# A nanobody against a ThiS family protein

The target is a ThiS family protein from Planctomycetaceae, possibly a single domain of it: MPRVFIPPHVRRLVDGQKQIEVEGSTVEKLVSNLDAQYPGVREVLCLDGALKPGLAVAVDGSMSNRGLHQSVKQESEVHFLPAVGGG

The starting binder is a nanobody, numbered sequentially along its chain: QVQLQESGGGLVQAGGSLRLSCTYSGQTSSIEFMGWFRQAPGKERETVATILVAYGITQYADAVKGRFTISRDNAKDTVYLEMNSLKPEDTAVYYCASGDSPASLSAFKNWGQGTQVTVSS

A model of the two together, with the target as the first chain:
Amino acid sequence: MPRVFIPPHVRRLVDGQKQIEVEGSTVEKLVSNLDAQYPGVREVLCLDGALKPGLAVAVDGSMSNRGLHQSVKQESEVHFLPAVGGG
Amino acid sequence: QVQLQESGGGLVQAGGSLRLSCTYSGQTSSIEFMGWFRQAPGKERETVATILVAYGITQYADAVKGRFTISRDNAKDTVYLEMNSLKPEDTAVYYCASGDSPASLSAFKNWGQGTQVTVSS
Repeated sequence: MPRVFIPPHVRRLVDGQKQIEVEGSTVEKLVSNLDAQYPGVREVLCLDGALKPGLAVAVDGSMSNRGLHQSVKQESEVHFLPAVGGG
Repeated sequence: QVQLQESGGGLVQAGGSLRLSCTYSGQTSSIEFMGWFRQAPGKERETVATILVAYGITQYADAVKGRFTISRDNAKDTVYLEMNSLKPEDTAVYYCASGDSPASLSAFKNWGQGTQVTVSS
């Protein structure tokens, strides 16, 4: 399963966990499956069918420009982190 | 706490290159993000580049993408900024800082003294 690293401002919704193993082949599916287990996660990560303004995703150490559409592998490490320059 | 020291600034011609270094010490195990920032005379301090230290994930301001590279050397407790294709607009005091989030300057709590970079045409 992909390993999702939870940003600090979201950790309260997931019982304080810093990382969670979650099924999914895209970032969108990971968010949906997180939200099914931890209601409210989608609303804090997403707005209008996209990641919230000021939020970015990195997969396997590389920043993605595809957002929710970004593909993930079964053993991928996925980070949600604040974007630079959103300031 | 954390002490930061920048070095490597100087005078360089447009199109040239410089490498800045930031050595950090103290309670460094708590560092989550490091970054390079700059402030030109009469302007606000702005983000240049950040790195999520544990995982090496980097982000850049649009103005420096493709020209600047932030990196780290964990063995030396040092973060670098490689600056290539320098322009007069890059002239500023460059600061290293550590903090909890790359999203705003207020999330960076420990700052170096700065190093001057001057790019002549």

The site on the target includes strand residues Phe5, Ala58, Glu77 and His79 to Pro82, helical residues Pro8, His9 and Arg11, and loop residues Pro7, Gly61, Met63 and Ala83 to Gly86. At the start, the binder's CDR2 supplies much of the contact, with Ile57 lying against the target's Ala58, Gly61, Met63, His79 and Leu81.

Every structure here is computed, and every statement about binding is inferred from those structures without any measurement. Each trial applies one or more swaps to the working design, the best so far, and is compared with it.

## The three CDR loops

Trial 1 is F33L/Y55F/P102W. In the starting binder, Phe33 of CDR1 rests on the target's Leu81, Tyr55 of CDR2 on its Phe5 and His79, and Pro102 of CDR3 on its Pro82. The variant ranks far better and becomes the working design. The pose shifts: Leu33 now meets the target's Pro82, Phe55 keeps the tyrosine's partners, and Trp102 reaches the target's Pro8, while binder Ile57 leaves Met63. A broad indole ring is a plausible partner for proline, but no single swap can take the credit.

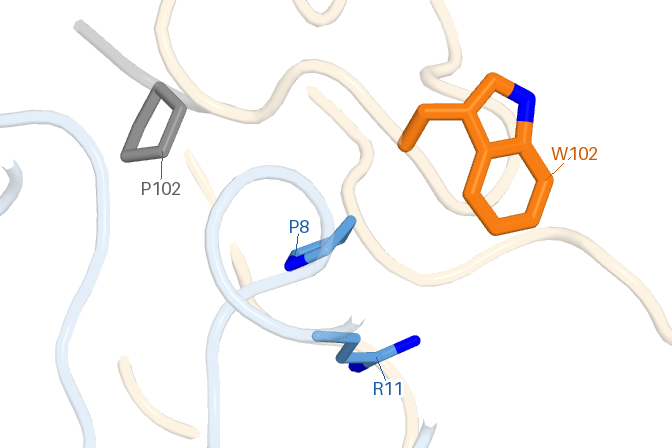
P102W near target Pro8 and Arg11, with the old binder laid onto the new pose, the old side chain gray, the new one orange and target residues blue. Only one of the repeated predictions is pictured each time, with dashes for its possible hydrogen bonds; a bond that most other predictions lack is treated as absent in the text.

Trial 2, L52M/W102Y/S104P, replaces binder residues that touch the target's His79, touch its Pro8 and graze its Pro82, respectively. It is predicted to bind far worse. Met52 adds target Leu81 to His79, Tyr102 lies against Pro7, Pro8, Phe80 and Pro82, and Pro104 meets Gly54. These wider contacts do not explain the loss. Proline may constrain CDR3 awkwardly, though the swaps cannot be separated.

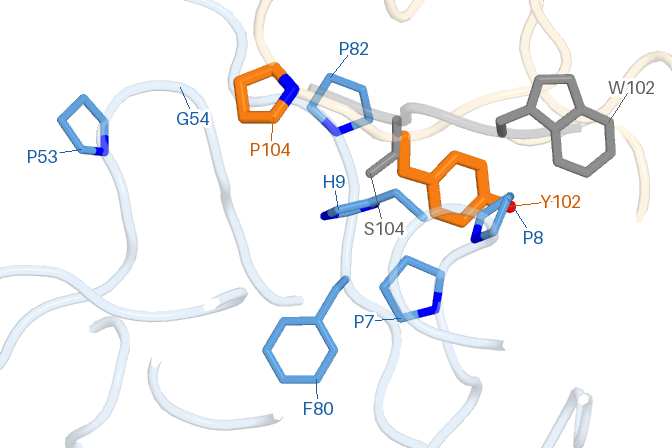
W102Y/S104P with target Pro7, Pro8, Gly54, Phe80 and Pro82, the old binder laid onto the new pose.

In trial 3, E32R reverses the charge of a CDR1 residue that forms a salt bridge with the target's Arg11. By the model, this variant is far less likely to bind, and it cannot be placed on the target with confidence. The likely reason is that an attraction has become a repulsion between two arginines.

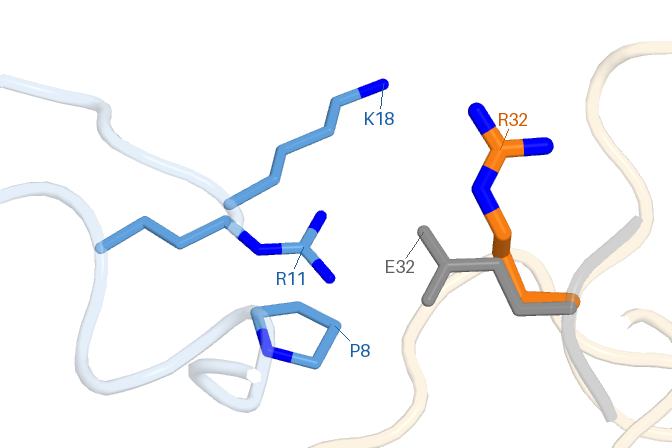
E32R near target Pro8, Arg11 and Lys18, with the variant laid onto the earlier pose.

Trial 4 makes W102I alone, replacing the binder ring that rests on the target's Pro8. The result ranks far worse. Ile102 touches the target's Pro7, Phe80, Leu81 and Pro82 but misses Pro8. Being hydrophobic is evidently not enough here, and the reach and flat face of tryptophan probably matter.

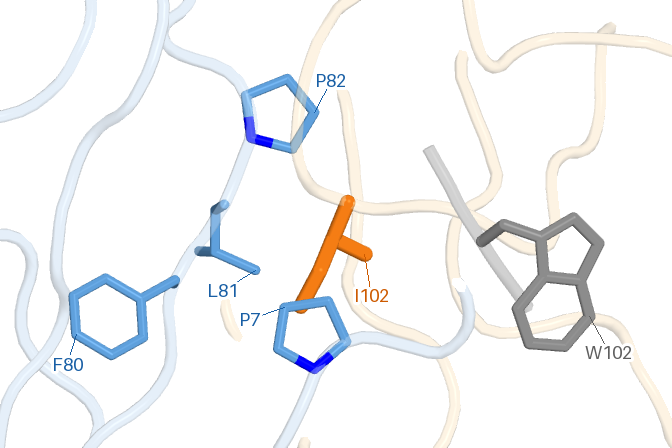
W102I with target Pro7, Phe80, Leu81 and Pro82, the old binder laid onto the new pose.

Trial 5, F55K, puts a positive charge where the binder's phenylalanine lies against the target's Phe5 and His79. Predicted binding is far worse. Lys55 keeps both partners and adds a salt bridge to the target's Glu77, so the contacts alone do not account for this. One possibility is that the bridge fails to repay the loss of a flat side chain.

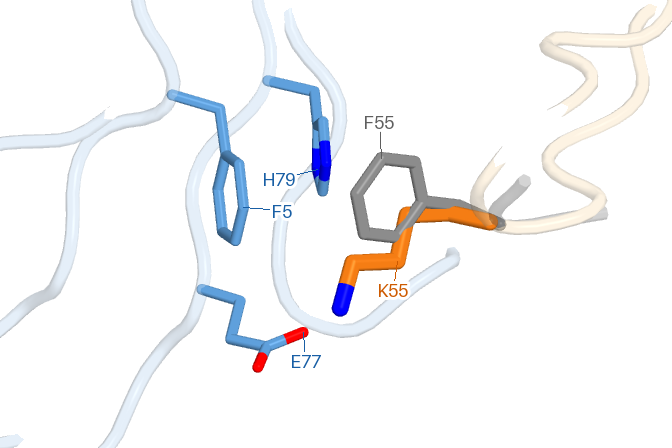
F55K with target Phe5, Glu77 and His79.

## The CDR3 rim

Trial 6 is S101D, at a binder serine that only brushes the target's Pro8. The variant ranks better, and Asp101 is carried forward. It makes no consistent contact with the target, so any explanation is indirect. Its negative charge may suit the region around the target's Arg11, or it may influence the shape of the loop.

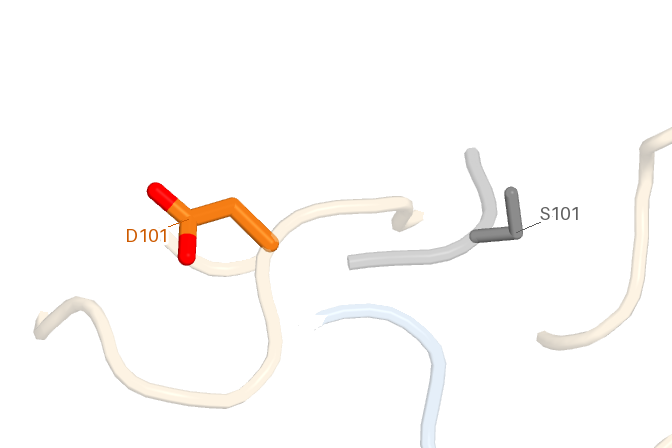
S101D, with the old binder laid onto the new pose and no target residue close enough to draw.

In trial 7, A107S adds a hydroxyl to a binder residue in marginal contact with the target's Pro82. This design is predicted to bind better, so Ser107 joins the working design. The serine has no lasting target contact, and binder Ala103 stops touching the target's His9. The contacts leave the gain unexplained, although a small polar group may be comfortable at the edge of the interface.

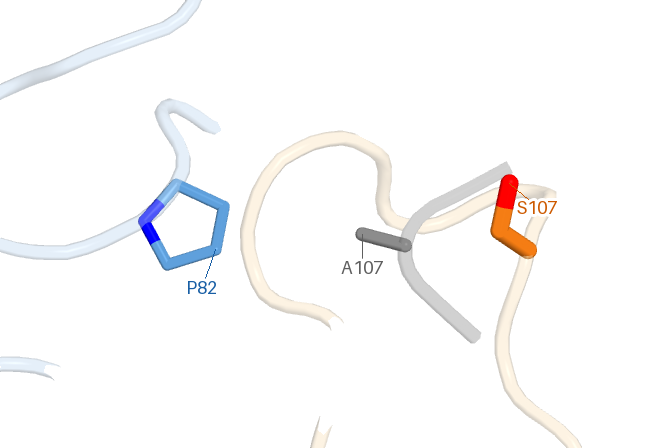
A107S beside target Pro82.

## Facing the target's tail and helix

Trial 8 is Q59L. The binder's Gln59, in CDR2, lies against the target's Met63, Ala83 and Val84 and hydrogen-bonds to the backbone of Pro82 and Val84, near the end of the chain. The variant ranks far worse. The model finds no reliable arrangement for the complex. Leucine is similar in size but its side chain cannot form hydrogen bonds, which suggests that the glutamine amide anchors the target's tail.

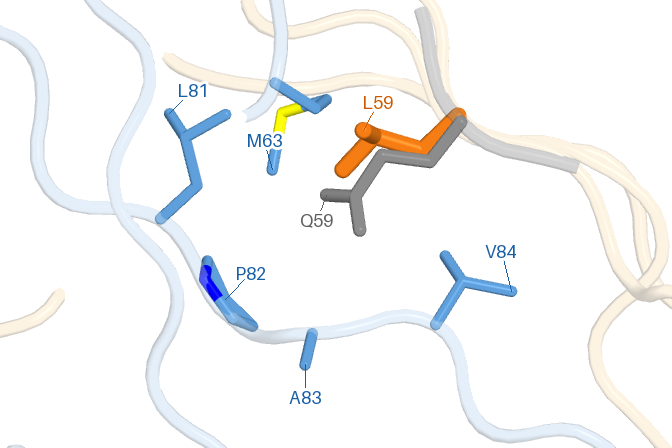
Q59L with target Met63 and Leu81 to Val84, the variant laid onto the earlier pose.

With E32T, trial 9 makes the binder's salt-bridge partner for target Arg11 short and neutral. Binding is far less likely, by the model. Thr32 holds no steady contact with the target, and binder Trp102 loses a contact it has by now made with the target's Pro82. Alongside E32R, this suggests that avoiding repulsion is insufficient and that the salt bridge itself matters.

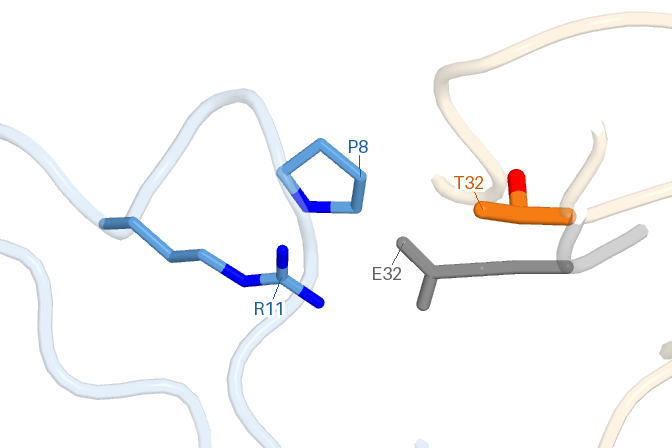
E32T near target Pro8 and Arg11.

Trial 10, L33N, makes the neighboring binder residue polar where it rests on the target's Pro82. It ranks far worse. Asn33 does not engage the target, the Glu32 salt bridge disappears, and binder Leu52 comes away from the target's His79. Binder Trp102 leaves Pro82 and picks up the target's Phe5 and His79. Leu33 therefore seems to provide a nonpolar contact that keeps several loops in position.

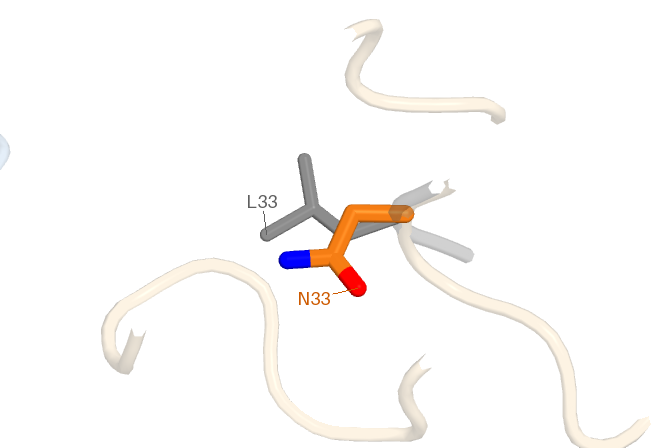
L33N, with the old binder laid onto the new pose and no target residue within drawing range.

## Along the target's strands

Trial 11 shrinks several binder side chains with L52V/F55L/W102Y. In the working design, Leu52 touches the target's His79 and Leu81, Phe55 its Phe5 and His79, and Trp102 its Pro7, Pro8, Leu81 and Pro82. The combination is predicted to bind far worse.

Val52 loses steady contact, Leu55 keeps only His79, and Tyr102 moves onto the target's His79 and Leu81, hydrogen-bonding to the histidine. The binder's Glu32 and Leu33 lose their partners, its Ile57 trades target Ala58 for Leu81, and its Ala103 meets target Pro7. The smaller side chains may together let the interface slip, but none can be blamed alone.

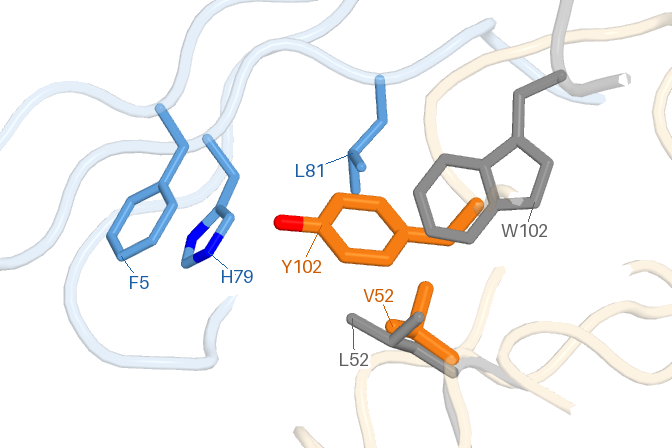
W102Y and L52V with target Phe5, His79 and Leu81, the old binder laid onto the new pose.

Trial 12 is L105N, at a CDR3 leucine that covers the target's Pro82 and Val84. The design ranks far worse. Asn105 makes no dependable contact with the target. A small polar side chain is probably a poor substitute for bulk beside this nonpolar patch.

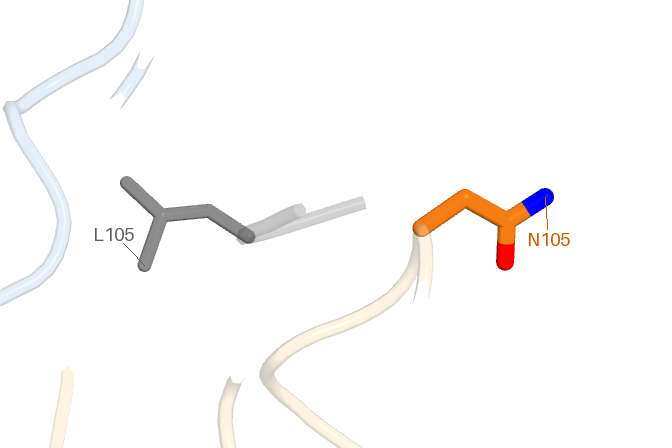
L105N, with the old binder laid onto the new pose and no target residue near enough to show.

In trial 13, F55R replaces the binder ring that sits on the target's Phe5 and His79. Predicted binding is about the same, and the working design keeps Phe55. Arg55 gives up that packing and forms a salt bridge with the target's Glu77. Lysine made such a bridge too, yet ranked far worse, so charge alone is no explanation. Arginine's longer reach and flat guanidinium group may help, though the two swaps were made in slightly different designs.

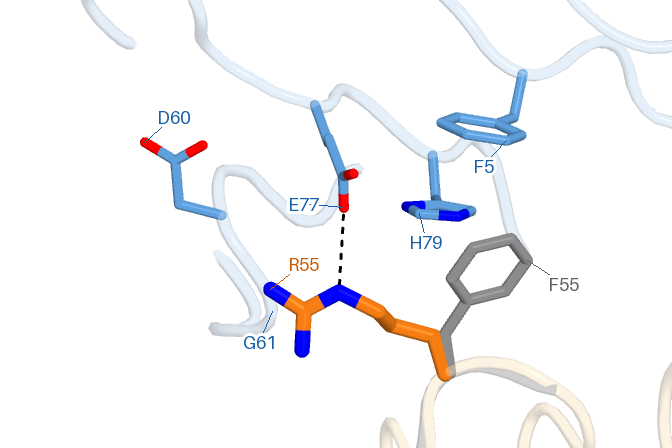
F55R with target Phe5, Asp60, Gly61, Glu77 and His79.

## Across the binding face

Trial 14, E32R/F55K/W102P, alters the binder's salt bridge to target Arg11, its ring against Phe5 and His79, and its tryptophan against Pro7, Pro8, Leu81 and Pro82. By the model, the variant is far less likely to bind. No trustworthy pose emerges. E32R and F55K each ranked far worse alone, so this says little about returning to proline at 102.

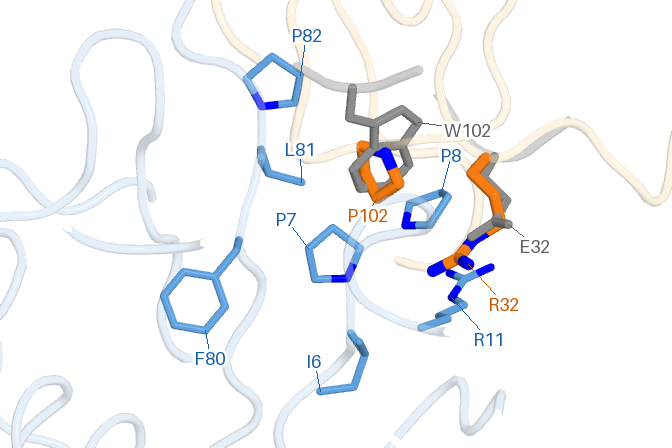
W102P and E32R with target residues including Pro7, Pro8, Arg11, Leu81 and Pro82, the variant laid onto the earlier pose.

Trial 15, L105Y, puts an aromatic ring in place of the binder leucine on the target's Pro82 and Val84. It ranks about level with the working design, which retains Leu105. Tyr105 merely skims the target's Ala83. Both tyrosine and asparagine lose the leucine's contacts, so those contacts cannot explain their different outcomes. Bulk or nonpolar character may matter more, perhaps by supporting CDR3.

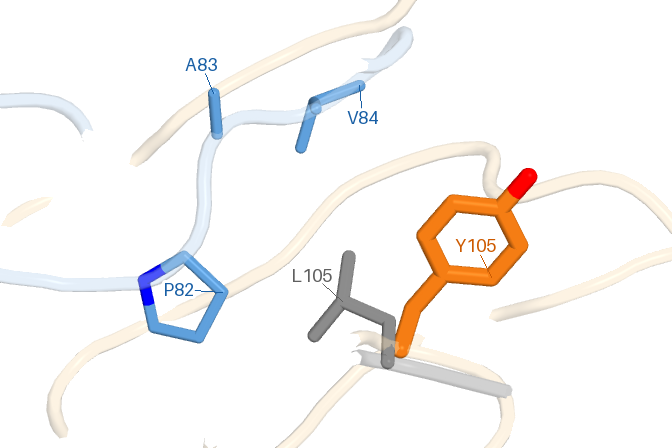
L105Y with target Pro82, Ala83 and Val84.

Trial 16 is L52S/F55E/L105G, at binder residues that cover the target's His79 and Leu81, Phe5 and His79, and Pro82 and Val84, respectively. The variant is predicted to bind far worse, and its position on the target is uncertain. Much nonpolar surface is gone, and Glu55 may repel the target's Glu77, but the individual contributions are unknown.

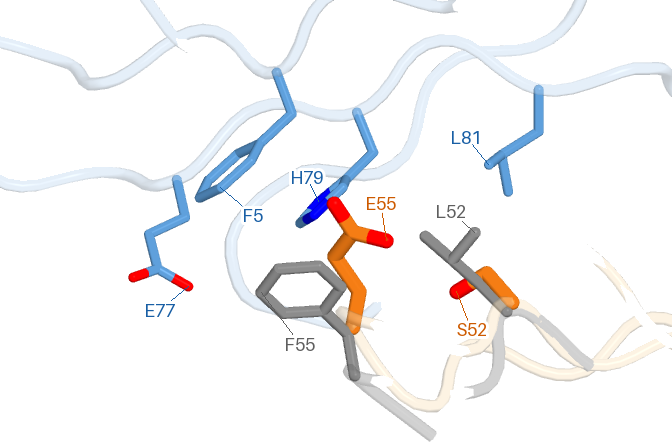
F55E and L52S with target Phe5, Glu77, His79 and Leu81, the variant laid onto the earlier pose.

## The whole interface

The best design is the one from trial 7, carrying F33L/Y55F/S101D/P102W/A107S. It ranks far better than the start, and its interface is predicted with confidence.

Its sequence is: QVQLQESGGGLVQAGGSLRLSCTYSGQTSSIELMGWFRQAPGKERETVATILVAFGITQYADAVKGRFTISRDNAKDTVYLEMNSLKPEDTAVYYCASGDDWASLSSFKNWGQGTQVTVSS

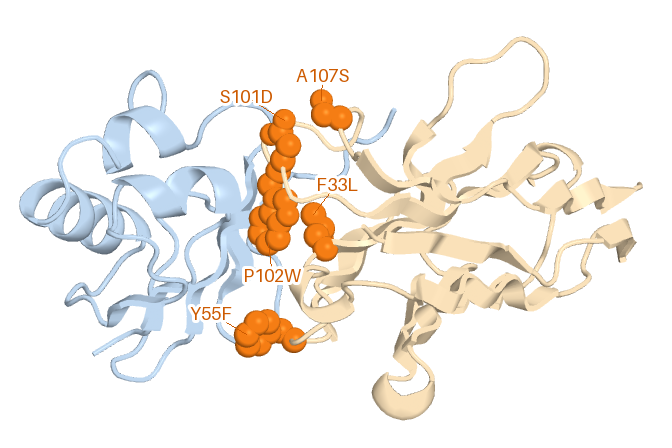
The final complex, with the target pale blue, the binder pale orange and side chains that differ from the start as orange spheres.

The predictions favor a binder that covers the target's prolines and strand surface with nonpolar side chains. That means tryptophan at 102 across the target's Pro7, Pro8, Leu81 and Pro82, leucine at 33 on Pro82, and a bulky residue, leucine or tyrosine, at 105. Position 55 suits phenylalanine against the target's Phe5 and His79, and tolerates arginine paired with Glu77. Binder Leu52 and Ile57 complete the strand contact, while Thr47 and Thr50 meet the target's Val84 and Asp62 its Gly86, though none of these is tested alone.

The predictions also favor two polar anchors: binder Glu32 paired with the target's Arg11, and binder Gln59 bonded to the backbone of its Pro82 and Val84. At the binder's rim, Asp101 and Ser107 are preferred without any steady contact. The changes to avoid are removing or reversing the charge at 32, losing the amide at 59, and placing asparagine at 33 or 105, lysine at 55 or isoleucine at 102.